Mutating a nanobody against a multiubiquitin domain-containing protein

The target was a multiubiquitin domain-containing protein from an unclassified Mesorhizobium.

Target sequence: MSDNEHGDKHDDKHDDNFEFYIDGTLYTTDQHHLTGLQIKTIGQVQGNFLLYEEAEGDKPDMAVSDGQTVTFNRGHVRHFFSVPPATFGWN

Starting nanobody, numbered sequentially along the chain: QVQLQESGGGLVQAGGSLRLSCAASGSISSDYYMGWYRQAPGKQREFVAISRNGRNPSAGSVKGRFTISRDNAKNTVYLQMNSLEPEDTAVYYCNVYQNGESYWGQGTQVTVSA

The two are predicted to dock like this:
Amino acid sequence: MSDNEHGDKHDDKHDDNFEFYIDGTLYTTDQHHLTGLQIKTIGQVQGNFLLYEEAEGDKPDMAVSDGQTVTFNRGHVRHFFSVPPATFGWN
Amino acid sequence: QVQLQESGGGLVQAGGSLRLSCAASGSISSDYYMGWYRQAPGKQREFVAISRNGRNPSAGSVKGRFTISRDNAKNTVYLQMNSLEPEDTAVYYCNVYQNGESYWGQGTQVTVSA
């Protein structure tokens, strides 16, 4: 059995899945790029909630808009949180 | 139905500190967000800090200066505001979010003078 260099014989499986947390719950994706809306959809976050990415230490947590693209890198687990909307239906 | 009671706002000089309190009462769910939003003159209301399930994220503009804490037995959150700057001047609103609904306090004015 010397001829199959296709991935159909991969016992160790390449893992193209990227990991991220939303509100402390782990999710995975096989996409290198997701928008903020796609991230919320995966996490079943209500569309009117605001998504933020946690920053390390004292660095600012960054808002992630629905149309903003997030790029996932192998070995870097991203951490997000969601918050109820500040401005929907209120002034 | 949730009722919110805020306190602790006022006038303070830059560099000073204030502590806001908000107590929630009524039909409180076992899983709810509770925290603070603010609205400065001419600006939209913005997220400041929130607490849910032991997680206490805060907005980048206040991270390291403001600390939210929560007394679960009293359904009360506190916002310790240190190193206040004139840019922190705003009406601060307490918020509870549960079961798809938001409840808002009346707001408390915080004014930071130079």

Every structure and binding outcome described here was predicted by computation, not measured.

1. The starting design served as the first reference. The mutation I50→P replaced a CDR2 isoleucine that rested against target P84. With proline in place, the target was predicted to be engaged less well. No reliable binding pose emerged; proline may have distorted the binder's strand as well as removing a hydrophobic contact.

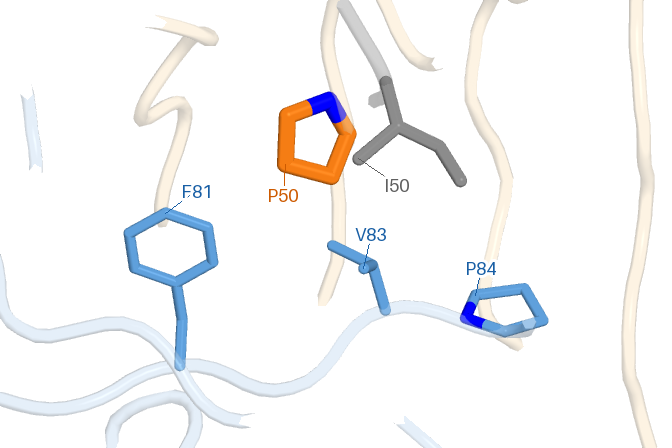
I50→P, with the old side chain gray, the new one orange and target F81, V83 and P84 blue. Dashes in these pictures mark polar contacts in a single prediction; only those that persist from model to model count as bonds in the text.

2. This variant combined R52→L in CDR2 with G100→S in CDR3. The arginine had grazed target D23, and the glycine had no steady contact. Adding the pair was expected to weaken binding. The complex could not be modelled with confidence. Losing a positive charge near D23 was a possible cause, but neither mutation was tested alone.

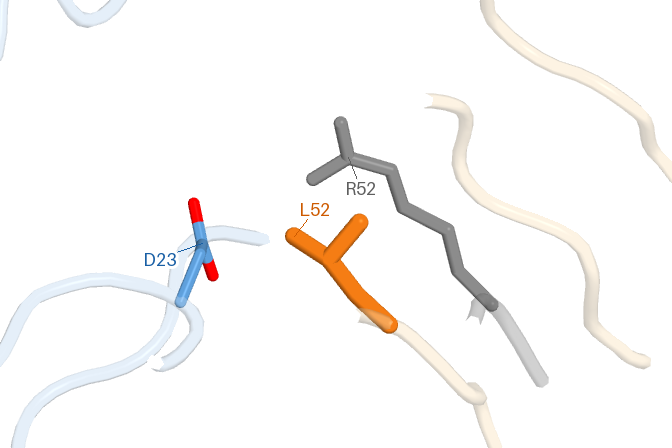
R52→L beside target D23.

3. G100→T gave the same noncontacting glycine a small polar side chain. The computed outcome was no real change in binding. Threonine brushed target Q46, the pose shifted, and binder R45, Y93 and W104 lost their packing against target W90, apparently at little net cost.

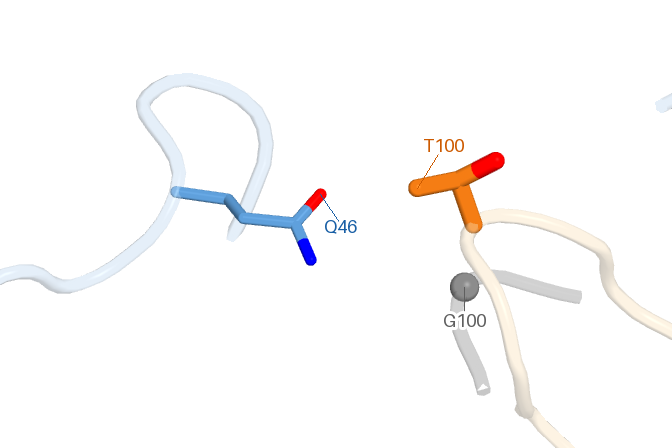
G100→T beside target Q46.

4. S102→N changed a CDR3 serine that lay against target F88. With asparagine there, the modelled binder engaged the target about as well as the reference, which was retained. N102 hydrogen-bonded to target T87 and the backbone of P85. In the shifted pose, binder Y97 gained contact with P85, while binder R45 and W104 parted from target A86 and W90, respectively. The gains and losses may have cancelled.

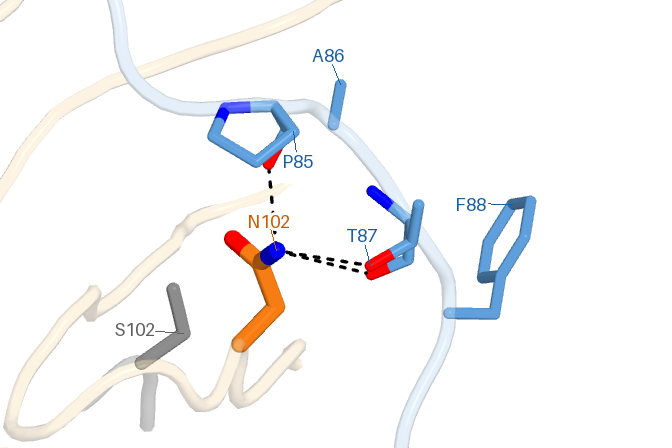
S102→N with target P85, A86, T87 and F88.

5. Y33→K replaced a CDR1 tyrosine packed against target F49 and P84. Introducing lysine was predicted to make binding weaker, and no dependable pose was found. A flexible, charged chain was probably a poor substitute for an aromatic ring against these two nonpolar rings.

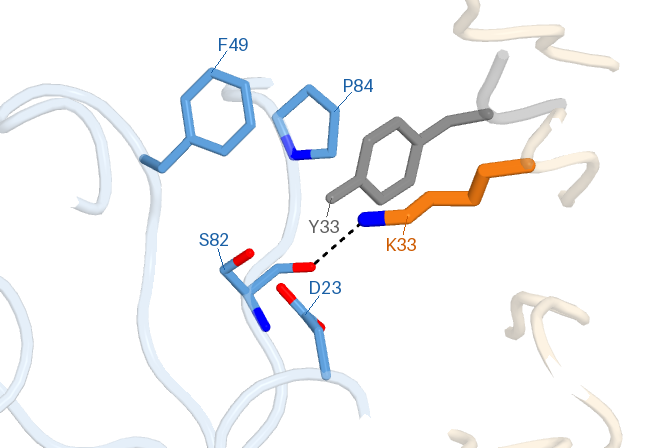
Y33→K with target D23, F49, S82 and P84.

6. G100→H and E101→K changed neighboring CDR3 residues, neither of which touched the target steadily. The outcome was a predicted gain in binding, and this variant became the reference. H100 hydrogen-bonded to target Q46, while K101 only skimmed target F88. Binder Y33 gained hydrogen bonds to target D23 and S82, and binder K63 packed against target D61. The histidine's bond was a plausible contributor, although the charge reversal at 101 could also have helped.

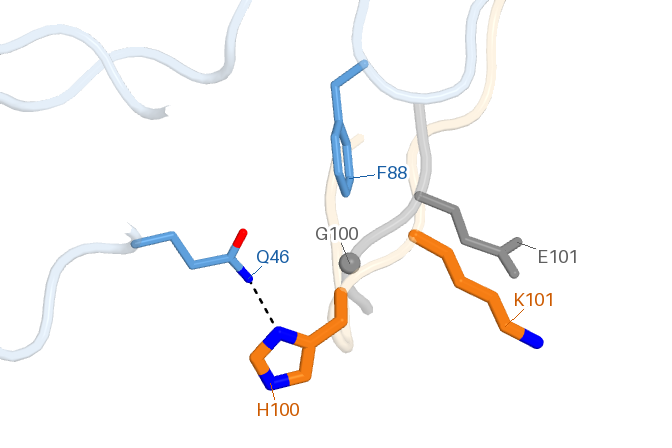
G100→H and E101→K with target Q46 and F88.

7. H100→R exchanged the histidine that bonded to target Q46. With arginine in place, predicted engagement was poorer than for the reference. Arginine made only glancing contact with target Q46 and F88. Binder K63 lost its bond to the target's A55 backbone and its packing against D61, and binder S102 lost its bond to the F88 backbone. The compact histidine seemed better sized to meet Q46.

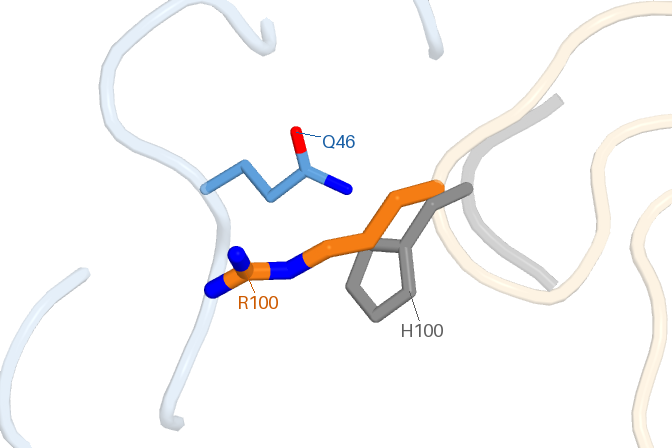
H100→R beside target Q46.

8. Y33→L removed the tyrosine that now both packed against target F49 and P84 and bonded to D23 and S82. This mutation was expected to loosen binding, and it left the pose uncertain. Hydrophobicity alone appeared insufficient, since leucine offered neither a flat ring nor a hydroxyl.

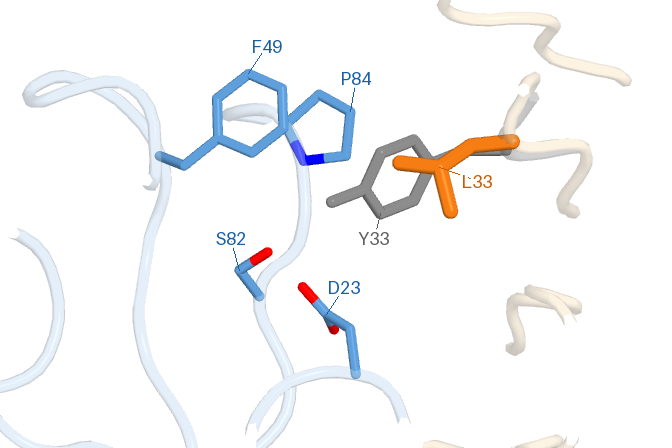
Y33→L with target D23, F49, S82 and P84.

9. K101→Y replaced the lysine that skimmed target F88. The computed result was essentially unchanged binding, so lysine stayed. Tyrosine found no steady partner, and binder S102 lost its bond to the F88 backbone. Neither that bond nor a positive charge at 101 seemed essential.

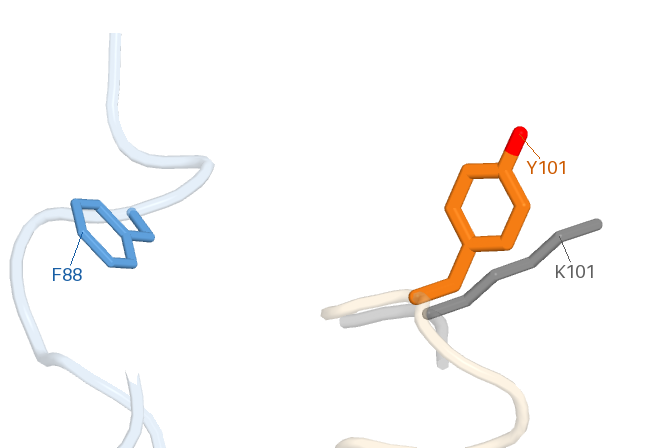
K101→Y beside target F88.

10. Y33→R again altered the tyrosine contacting target D23, F49, S82 and P84. With arginine there, the target was predicted to be engaged far worse than by the reference. No trustworthy pose resulted. Arginine could in principle have paired with D23, but its charge probably suited the nonpolar F49 and P84 surface poorly.

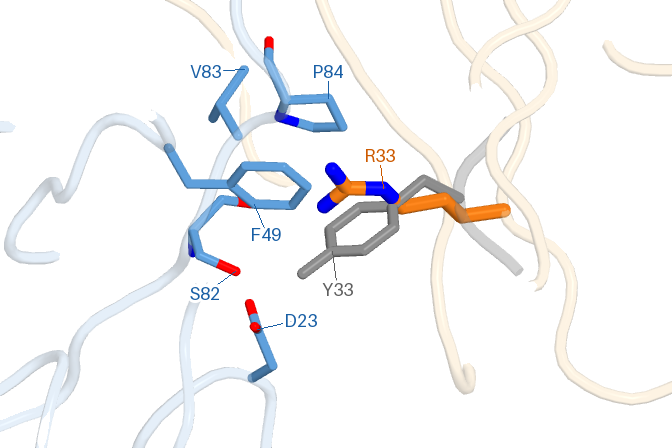
Y33→R laid onto the earlier design's pose, with target D23, F49, S82, V83 and P84.

11. N53→G removed a CDR2 side chain that hydrogen-bonded to the backbone of target D23. Introducing glycine was expected to make binding much weaker. The binder could not be placed confidently. Loss of the bond, perhaps together with a more flexible loop, was the likely cause.

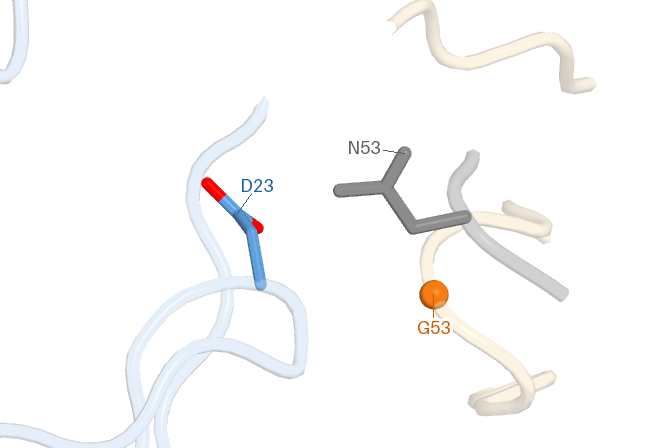
N53→G beside target D23.

12. Y33→R was paired with N53→S, changing both residues that hydrogen-bonded to target D23, including the ring against F49 and P84. The outcome was a predicted loss of binding, with no reliable pose. The loss was smaller than with Y33→R alone, a difference the contacts did not explain.

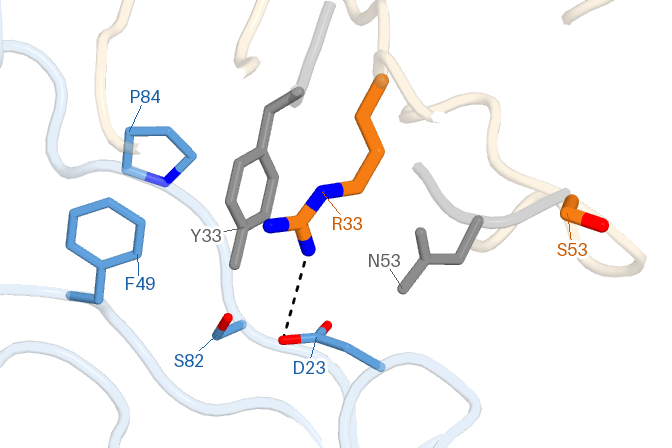
Y33→R and N53→S with target D23, F49, S82 and P84.

13. N53→Q was combined with Y97→P in CDR3. The asparagine had bonded to the target's D23 backbone; the tyrosine had bonded to target Q46 and lain against F49, P84 and F88. With both mutations in place, modelled engagement was far worse and the pose unresolved. Glutamine may have been too long, or proline may have disturbed the base of CDR3, but their effects could not be separated.

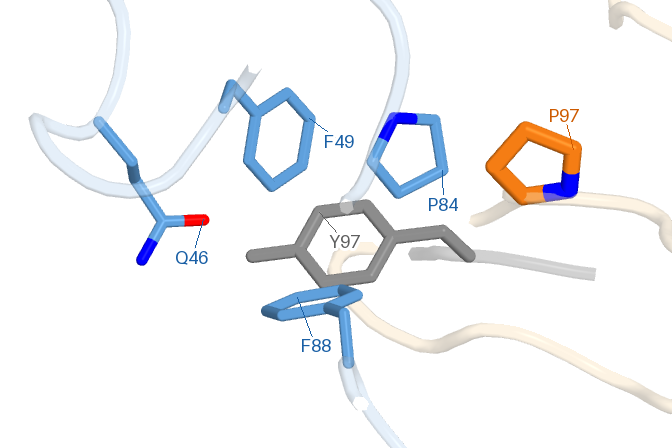
Y97→P with target Q46, F49, P84 and F88.

14. S102→F replaced the serine that touched target F88 and bonded to its backbone. Adding phenylalanine was predicted to weaken binding, and no convincing pose emerged. Because asparagine had been tolerated here in the starting design, the position seemed to suit a modest polar group better than a bulky ring.

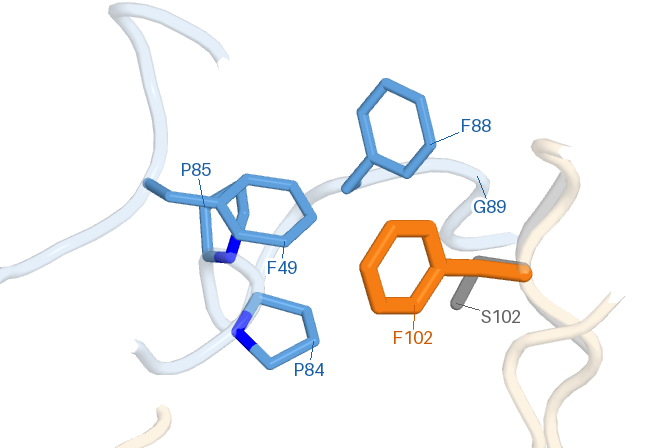
S102→F laid onto the earlier design's pose, with target F49, P84, P85, F88 and G89.

15. Y33→L and Y97→I exchanged both tyrosines lying against target F49 and P84 for aliphatic residues. The computed outcome was a large loss of binding, without a dependable pose. The loss exceeded that of Y33→L alone, suggesting that isoleucine added a cost, at least in this combination.

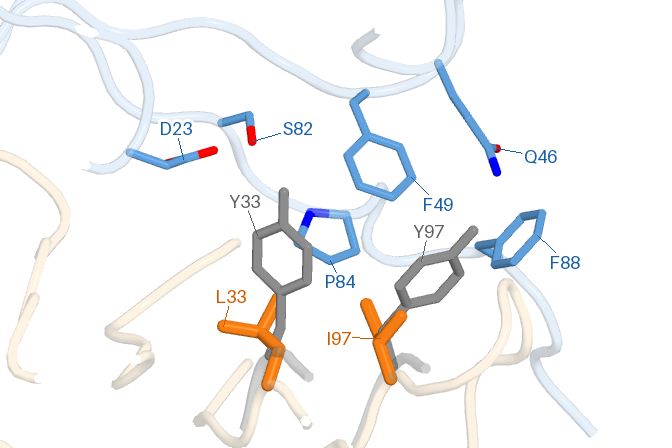
Y33→L and Y97→I laid onto the earlier design's pose, with target D23, Q46, F49, S82, P84 and F88.

16. R55→V replaced a CDR2 arginine that packed against target D23 and formed a salt bridge with target E54. With valine in place, the target was predicted to be engaged far better, and this variant became the reference. Valine kept the D23 contact and binder R52 now packed there too, while binder F47 lost contact with target F81. The shorter side chain may have let R52 settle against D23 with less crowding and charge repulsion. The lost salt bridge may have been worth little, as is common for those exposed to water.

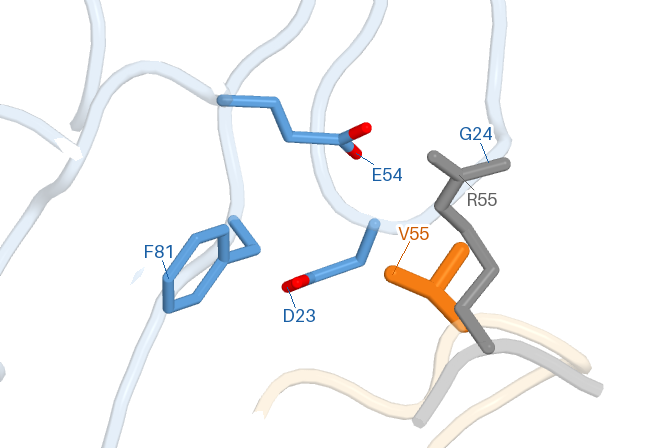
R55→V with target D23, G24, E54 and F81.

17. Y97→T shortened the residue that bonded to target Q46 and packed against F49, P84 and F88. Introducing threonine was expected to tighten binding, and the mutation was kept. T97 gave up the Q46 bond but preserved the packing, and binder R45 gained a hydrogen bond to the backbone of target A86. A smaller residue may have let that target loop sit closer. Unlike proline and isoleucine, threonine was tested alone and alongside an existing V55, so the three were not directly comparable.

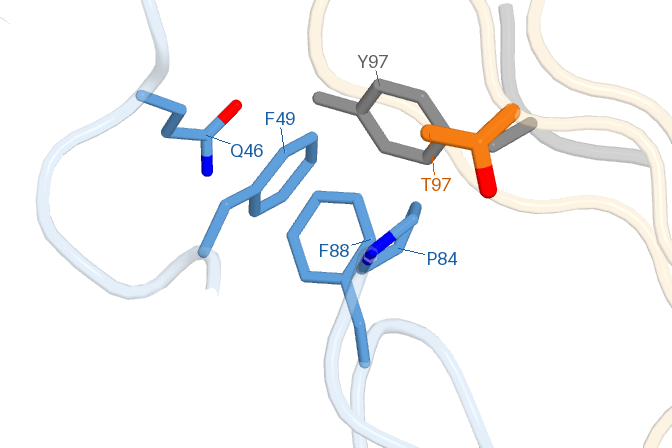
Y97→T with target Q46, F49, P84 and F88.

The best design carried R55→V, Y97→T, G100→H and E101→K. It was predicted to bind far better than the starting nanobody, through a confidently modelled interface.

Final sequence: QVQLQESGGGLVQAGGSLRLSCAASGSISSDYYMGWYRQAPGKQREFVAISRNGVNPSAGSVKGRFTISRDNAKNTVYLQMNSLEPEDTAVYYCNVTQNHKSYWGQGTQVTVSA

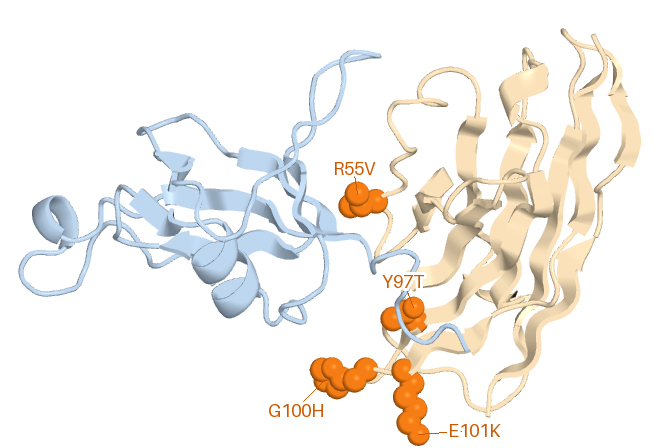
The final complex, with the target pale blue, the binder pale orange and side chains that differ from the start as orange spheres.

The predictions favored a binder that covered target F49 and P84 with tyrosine at 33, its hydroxyl reaching S82, and a compact threonine at 97. Around target D23, they favored arginine at 52 for a salt bridge, asparagine at 53 for bonds to the D23 backbone and T25, and a short hydrophobic valine at 55. In CDR3, histidine at 100 suited target Q46, a small polar residue suited 102, and 101 accepted lysine or tyrosine.

The framework supplied further contacts that were never tested by mutation. Binder Y37, R45, F47, Y93 and W104 held the target stretch from V83 to W90, and binder K63 paired with target D61. The predictions argued against lysine, arginine or leucine at 33, proline at 50, glycine at 53, arginine at 100 and phenylalanine at 102.